Scientist: Our target is a DUF982 domain-containing protein from the Rhizobium/Agrobacterium group. The site is a largely helical patch with neighbouring loops, and the binder is an antibody Fv.

Target: MYPDLPVFIKPLEVEIDGIDQYRHAETAQDLAAMLLGGKWPKSAGGKFHTALWRSMEAIEWYVDADTARAAFVEAAHEVGMHVLPDDMAEIKKAS

Starting binder: VH: DVQLQESGPGLVKPSQSLSLTCTVTGYSISRILLWNWIRQFPGNKLEWMGYIGNEDVTNYNPSLKSRISITRDTSKNQFFLQLNSVTTEDTATYYCAISPSGGEYWGQGTLVTVSA VL: DIVLTQSPTIMSVSPGEKVTLTCSASSSSISGYLYWYQQKPGSSPKVWIYSTSKLVSGVPARFSGSGSGTSYSLTISSMEAEDAASYFCLQVLSVPLTFGGGTKLELK

The two are predicted to dock like this:
């Protein structure tokens, strides 16, 4: 309907390309693209749907970018992916 | 100005397949959104059937999973519903819709009657 | 599946009266994931309220949404003739997305 303007999030890196292989995201559009991409494990329901829906709401309608980011982090954790900087304390503790 | 329009046969015989097209104008279905089919039964009950998004990622209502297929053709800016092995219980008005949306993103609906 | 129960099925209200429509969820909280739709005869449903309490642009200020846990409501502070319609709640927390059975709101 309106032009796609980037909706900026607090940046993150997600472990989506393999162990210790991180991909950068800085917009809600980046989050949606990762969820819909071929590297995301096939999953119905749960945190995947929530993250996708919240990202779309952030892109087209009013919800805070932080709301979409938080839902994305939960979806990443649901499928065993680390997120930086969010998980830095956990990663340091395991080392 | 975004418009969605459903099209397809209004009458389908039991055991056949129901096939509908949603034609989208004023917006590309290649954009990152969810493209839904929703139906409304006689008596006004609404049922979400499923959505398709980028990379042809689909999510279906489990009650329909064995019978439903949602596909798209980005070159025609269209997406499609196929519902196999229909019965009279599948008689409904079928809508296509964009989600999440601000309320003007539904088609006008098309009645499909399943009758011998 | 999350079942949404709307009651009453039909409600008749005089102009100017306060209206409260309810939507009850079968499971835990769906706060922030509840939508309300308005549908008039011959038309498709229209999103009216999203995220439990946020009005879609153009919806009259007399409408409000509230709720938490498993209990949600749509309120009209003063009934107008144009508000006569069917209202449906929808949860988008989990797949399958599910609608309530609807409440038909009539002008007395």
């Amino acid at each position: 309907m309106y032009p796609d303007l980037p909706v900026f999030i607090k940046p993150l890196e997600v472990e989506i390309d393999g162990i210790d292989q991180y991909r950068h995201a800085e917009t809600a559009q980046d989050l949606a693209a990762m969820l819909l991409g071929g590297k995301w494990p096939k999953s119905a329901g749960g945190k995947f749907h929530t993250a996708l829906w919240r990202s779309m709401e952030a892109i087209e309608w009013y919800v805070d970018a932080d709301t979409a980011r938080a839902a994305f982090v939960e979806a990443a954790h649901e499928v065993g992916m680390h997120v930086l900087p969010d998980d830095m304390a956990e990663i340091k503790k395991a080392s | 100005d975004v418009q969605l329009q459903e099209s397809g046969p209004g009458l389908v015989k039991p055991s056949q397949s129901l096939s509908l097209t949603c034609t989208v104008t004023g917006y590309s279905i290649s954009r990152i959104l969810l493209w839904n089919w929703i139906r409304q039964f006689p008596g006004n009950k609404l049922e979400w059937m499923g959505y398709i998004g980028n990379e042809d990622v689909t999510n279906y209502n489990p009650s329909l999973k064995s019978r439903i297929s949602i596909t798209r053709d980005t070159s025609k800016n269209q997406f499609f519903l196929q519902l196999n092995s229909v019965t009279t219980e599948d008689t409904a008005t079928y809508y296509c819709a964009i989600s999440p949306s601000g309320g003007e993103y539904w088609g006008q609906g098309t009645l499909v009657t399943v009758s011998a | 599946d999350i079942v949404l129960t709307q009651s009453p099925t039909i409600m008749s209200v005089s102009p100017g009266e306060k209206v409260t429509l309810t939507c009850s969820a079968s499971s835990s909280s769906i706060s922030g994931y509840l939508y309300w739709y308005q549908q008039k005869p011959g038309s498709s449903p229209k999103v009216w309220i999203y995220s439990t309490s946020k009005l879609v642009s153009g919806v009259p200020a007399r409408f409000s949404g509230s709720g938490s846990g498993t209990s949600y409501s749509l309120t009209i502070s003063s009934m107008e003739a144009e508000d006569a319609a069917s209202y449906f709640c929808l949860q988008v927390l989990s797949v399958p997305l599910t609608f309530g059975g609807g409440t038909k709101l009539e002008l007395k």

Colleague: The structures and binding changes here are all computed from modelled interfaces, not measured. Numbering is sequential along each chain. Binder residues are marked heavy-chain or light-chain; the others are the target's.

Scientist: Light-chain Val92 touches target Trp53 and makes a backbone hydrogen bond to His49. Would the V92A mutant bind less well than the starting design?

Colleague: No, it is predicted to bind about as well, so valine stays. Alanine keeps both contacts, and light-chain Tyr33 now also meets Trp53. Valine's extra methyl groups seem dispensable.

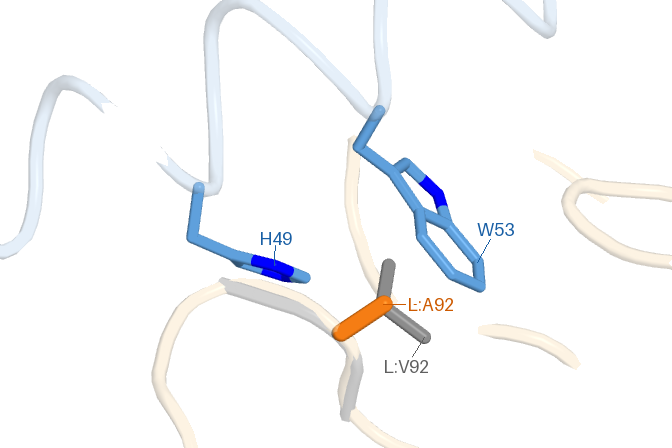
Light-chain V92A beside His49 and Trp53, with the old side chain gray, the new one orange and target residues blue. Throughout, dashed lines are the polar contacts of just the one model drawn; only those that persist from model to model count as bonds in the text.

Scientist: Heavy-chain Pro100 rests against Trp53, Met56 and Glu57, while light-chain Leu93 makes a backbone hydrogen bond to Thr50. Characterise the outcome of heavy-chain P100F with light-chain L93F.

Colleague: Impaired binding is predicted, and both are dropped. No reliable pose emerges. Two new rings might crowd the helix, but neither can be blamed individually.

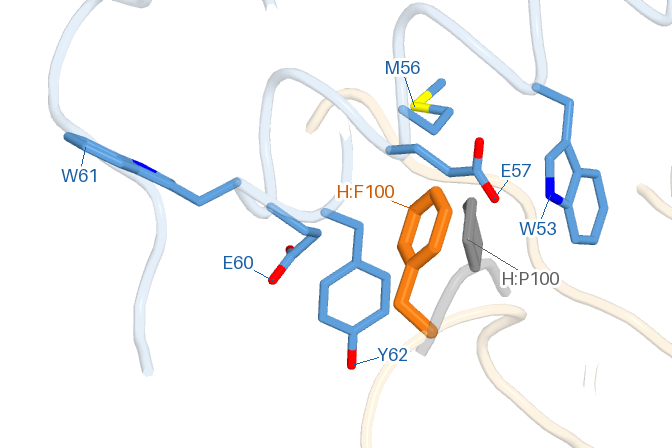
Heavy-chain P100F near target Trp53, Met56 and Glu57.

Scientist: Heavy-chain Gly53 has no consistent target contact. True or false: G53W would outperform the running best.

Colleague: True, in the prediction, and it becomes the running best. The new ring lies against Leu36, and heavy-chain Val57 gains Phe48, although heavy-chain Ile32 loses Ala33 and heavy-chain Asn54 loses its packing with Leu36. Tryptophan probably covers hydrophobic surface that glycine cannot reach.

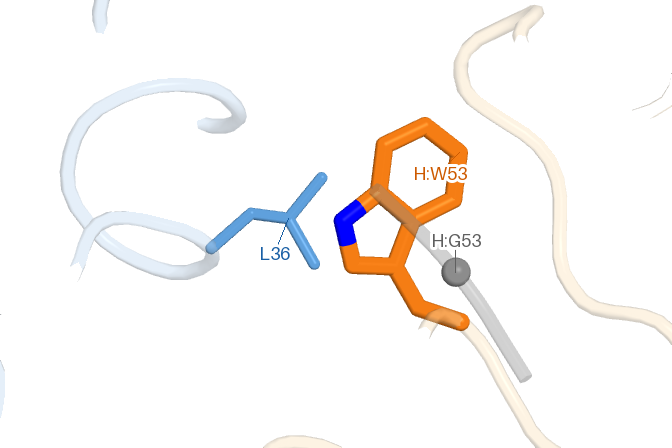
Heavy-chain G53W beside target Leu36.

Scientist: Heavy-chain Arg31 forms a salt bridge with Asp4, and light-chain Leu97 touches target Trp53. What is the net effect of heavy-chain R31K with light-chain L97S?

Colleague: A large net loss in predicted binding, so neither is kept. The pose is uncertain. Lysine preserves the charge whereas serine gives up hydrophobic bulk, so I suspect L97S, though this pair cannot settle it.

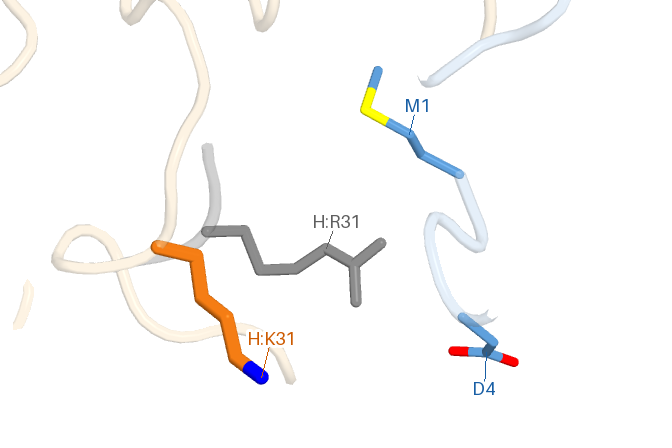
Heavy-chain R31K near target Met1 and Asp4.

Scientist: Return to light-chain Leu93 and its backbone bond to Thr50. Explain what L93Y does.

Colleague: It greatly impairs modelled binding, and leucine stays. Tyrosine only grazes His49 and Thr50, without the bond. Heavy-chain Leu34 also loses Leu52, and heavy-chain Val57 loses Leu36, suggesting that the ring disturbs how both chains sit.

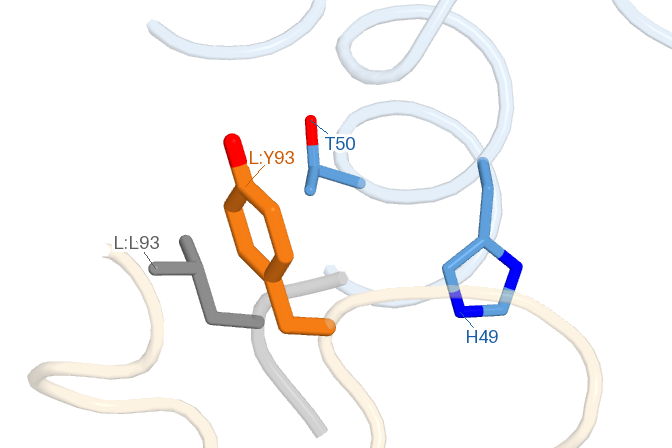
Light-chain L93Y beside target His49 and Thr50.

Scientist: Heavy-chain Arg31 pairs with Asp4, and heavy-chain Asp56 with Lys42. Could you help me understand how R31V with D56S affects recognition?

Colleague: Predicted recognition suffers, so the running best stands. Valine finds no steady partner, and serine hardly reaches Lys42. Losing two salt bridges is the likely cost, in unknown shares.

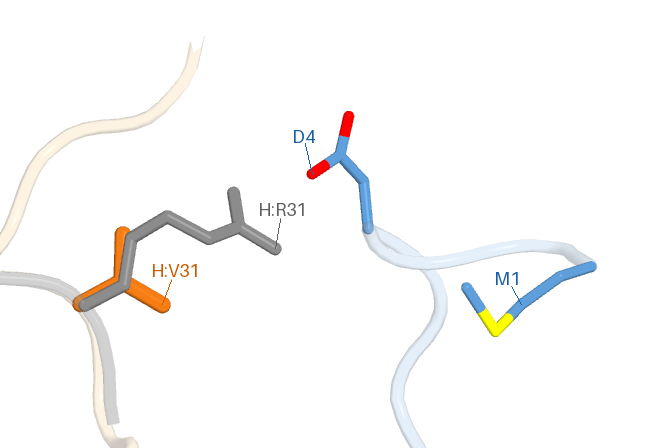
Heavy-chain R31V near target Met1 and Asp4.

Scientist: Light-chain Tyr33 lies against Thr50 and Arg54, and light-chain Tyr35 hydrogen-bonds to target Trp53 and Glu57. Would Y33L with Y35I bind less well than the running best?

Colleague: Yes, far less well by prediction, and both tyrosines stay. There is no dependable pose to inspect, but aliphatic side chains can supply neither flat rings nor hydroxyl hydrogen bonds.

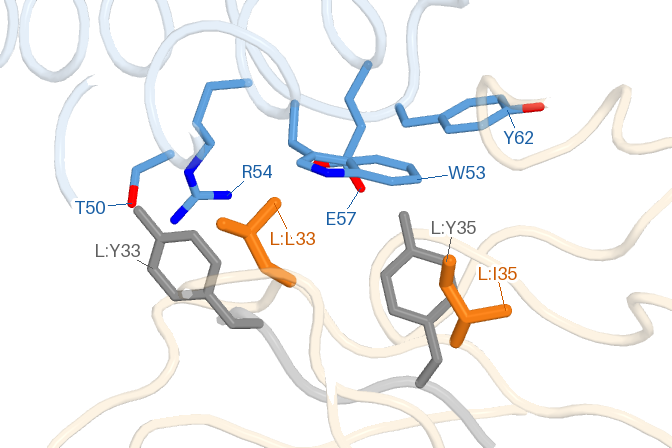
Light-chain Y33L and Y35I near target Thr50, Trp53, Arg54 and Glu57.

Scientist: Light-chain Tyr50, in the framework, touches Tyr62, and light-chain Val92 still meets target His49 and Trp53. How would you characterise Y50I with V92T?

Colleague: Improved binding is predicted, and both carry forward. Isoleucine keeps the Tyr62 contact. Threonine keeps valine's contacts and adds a hydrogen bond to target Trp53, a plausible benefit of a hydroxyl on a similar shape. Other contacts also change, with the backbone bond to Arg54 passing from light-chain Gly32 to light-chain Ser31, so the credit is uncertain.

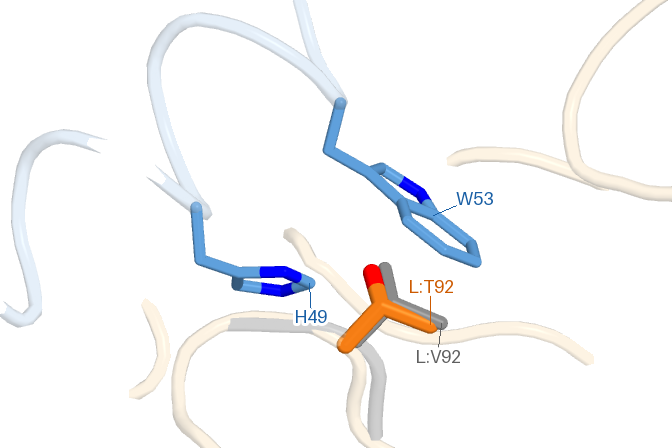
Light-chain V92T beside target His49 and Trp53.

Scientist: Light-chain Tyr33 now hydrogen-bonds to Arg54 besides touching it and Thr50, while light-chain Leu93 only brushes His49 and Thr50. True or false: Y33W with L93A would outperform the running best.

Colleague: False, it is expected to underperform badly and is discarded. Alanine remains marginal. Tryptophan reaches Arg54, Val63 and Thr67 but lacks tyrosine's hydrogen bond. Arg54 also loses its bonds to light-chain Ser31 and light-chain Ser51, gaining one to light-chain Thr92. That disrupted network may explain the loss.

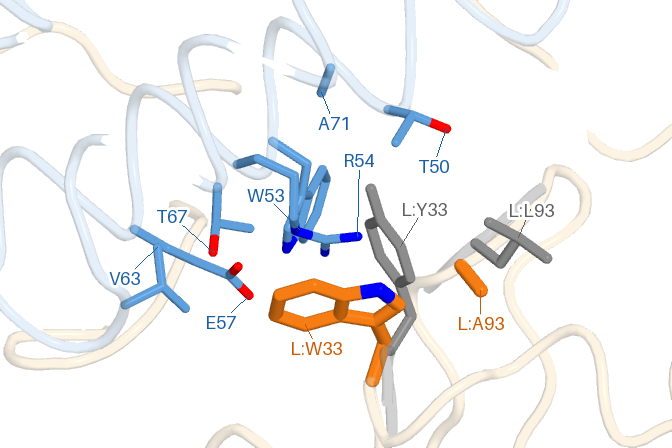
Light-chain Y33W and L93A near target Thr50, Arg54, Val63 and Thr67.

Scientist: Heavy-chain Leu34 nestles against target Leu52, Trp53 and Met56, and light-chain Tyr33 holds Thr50 and Arg54. What is the net effect of heavy-chain L34W with light-chain Y33D?

Colleague: A large computed loss in binding, so neither stays. With no trustworthy pose, I can only infer that tryptophan overfills a snug space, or that aspartate cannot replace the ring despite the nearby positive charge.

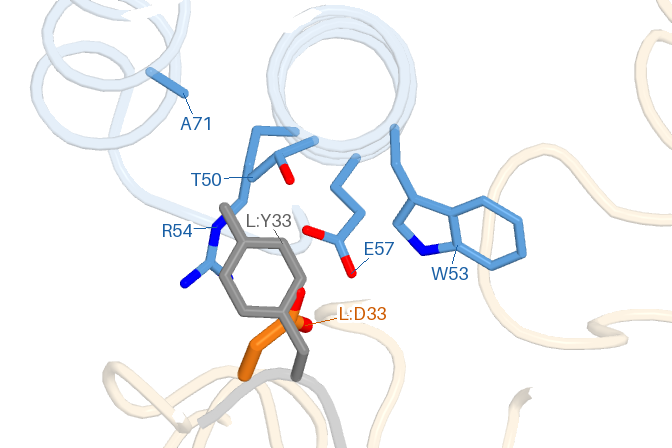
Light-chain Y33D near target Thr50, Trp53, Arg54 and Glu57.

Scientist: Heavy-chain Tyr27 currently has no stable contact, and heavy-chain Pro100 sits against target Trp53, Met56 and Glu57. Explain what Y27H with P100I does.

Colleague: It enhances predicted binding, giving a new running best. Histidine merely skims Met1, and isoleucine Glu60, but the pose shifts. Heavy-chain Gly102 gains a backbone-to-backbone hydrogen bond with Glu60, heavy-chain Leu33 meets Met56, and light-chain Val47 meets Trp61, while some packing, including on Pro3 and Tyr62, is lost. Removing proline may let CDR-H3 settle differently, though neither substitution is isolated.

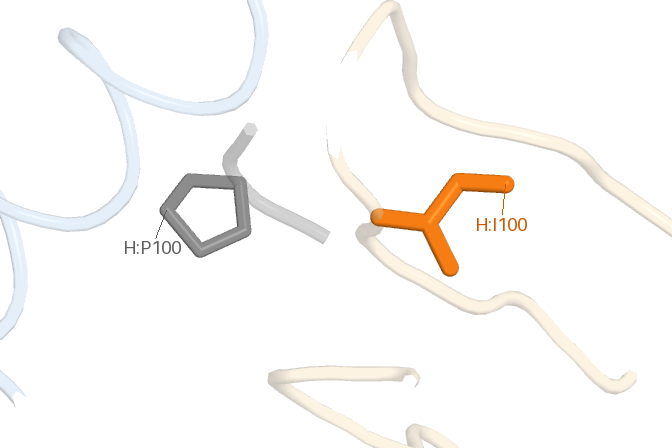
Heavy-chain P100I, with the old binder laid onto the new pose.

Scientist: Heavy-chain Ser99 now touches Met56 and Glu60, hydrogen-bonding to the latter. I wonder how S99A affects recognition.

Colleague: Predicted recognition looks essentially the same, and serine stays. Alanine loses the bond and only brushes Met56, Glu60 and Trp61, so that hydroxyl apparently adds little overall.

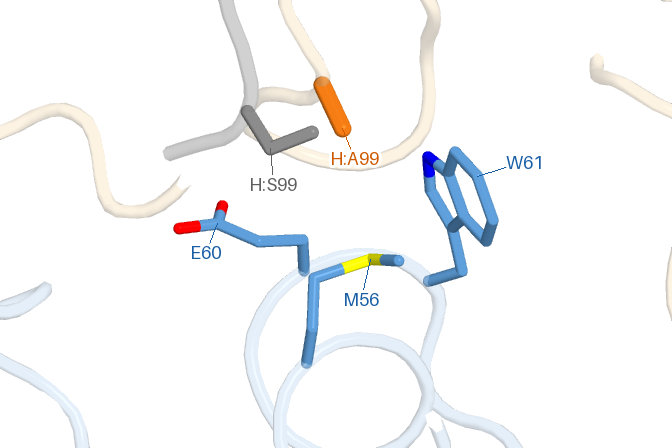
Heavy-chain S99A near target Met56, Glu60 and Trp61.

Scientist: Heavy-chain Val57 contacts Leu36 and Phe48. Would the V57I mutant bind less well?

Colleague: No, about as well in the model, so valine remains. Isoleucine touches the same pair, and its extra carbon seems to offer nothing further.

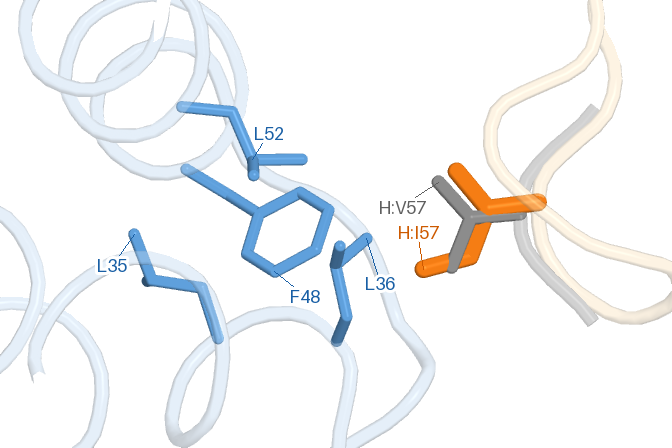
Heavy-chain V57I near target Leu36 and Phe48.

Scientist: Light-chain Leu97 leans on target Trp53. Characterise the outcome of L97K.

Colleague: Severely impaired binding is predicted, and leucine stays. No convincing pose forms. Burying a charge here is probably costly, and a need for hydrophobic packing would also fit the mutant containing L97S.

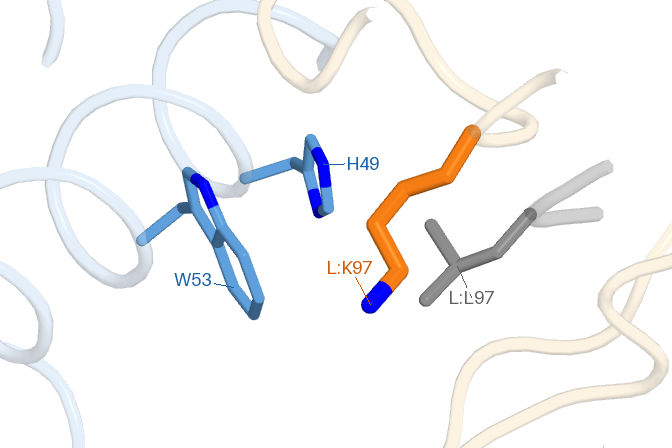
Light-chain L97K near target His49 and Trp53.

Scientist: Light-chain Ile50 now rests on Trp61. True or false: reverting it with I50Y would outperform the running best.

Colleague: False, the two are predicted to tie, and isoleucine stays. Tyrosine also contacts Trp61. This hints that light-chain V92T drove the earlier paired gain, although the pose has since changed.

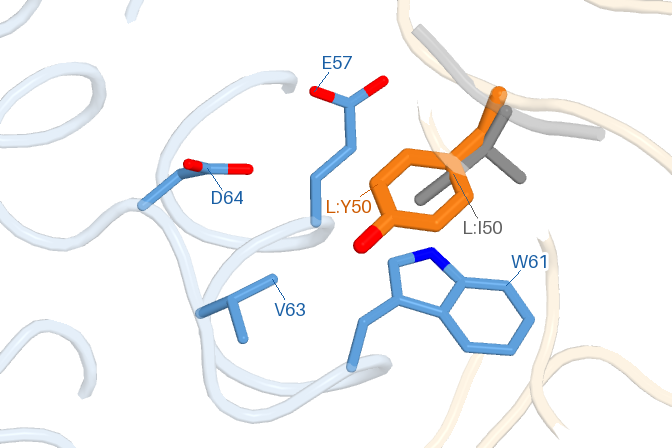
Light-chain I50Y near target Glu57, Trp61 and Val63.

Scientist: Which design is best overall?

Colleague: The one carrying heavy-chain Y27H, G53W and P100I with light-chain Y50I and V92T. It is predicted to bind far better than the start, with a confidently modelled interface.

Final binder: VH: DVQLQESGPGLVKPSQSLSLTCTVTGHSISRILLWNWIRQFPGNKLEWMGYIWNEDVTNYNPSLKSRISITRDTSKNQFFLQLNSVTTEDTATYYCAISISGGEYWGQGTLVTVSA VL: DIVLTQSPTIMSVSPGEKVTLTCSASSSSISGYLYWYQQKPGSSPKVWIISTSKLVSGVPARFSGSGSGTSYSLTISSMEAEDAASYFCLQTLSVPLTFGGGTKLELK

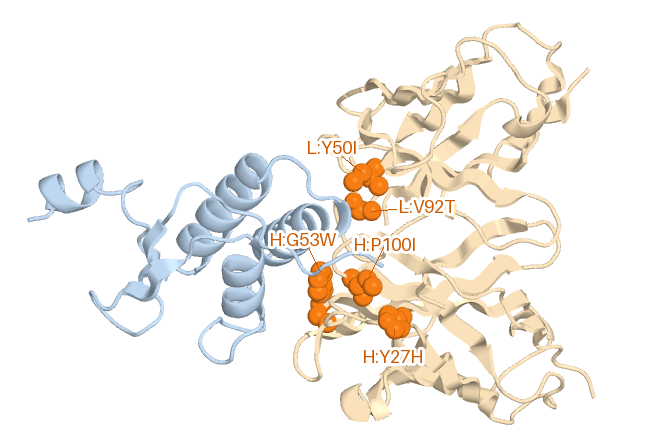
The final complex, with the target pale blue, the binder pale orange and side chains that differ from the start as orange spheres.

Scientist: What does this target want from a binder?

Colleague: The predictions favor surrounding target Trp53 with hydrophobic side chains, heavy-chain Leu34 and light-chain Leu97, and hydrogen-bonding hydroxyls, light-chain Tyr35 and light-chain Thr92. Light-chain Tyr33 supplies a ring and a hydrogen bond for Arg54, as heavy-chain Tyr51 does for His49. A large aromatic at heavy-chain position 53 covers Leu36, Leu52 and Met56. With isoleucine at heavy-chain position 100, the CDR-H3 backbone bonds to Glu60, while light-chain hydrophobic residues cover Trp61.

Conservative changes at heavy-chain positions 57 and 99 look tolerated. The predictions disfavor lysine at light-chain position 97 and tyrosine at light-chain position 93. On the evidence of paired substitutions only, they also argue against replacing the tyrosines at light-chain positions 33 and 35, or removing the charges at heavy-chain positions 31 and 56 together.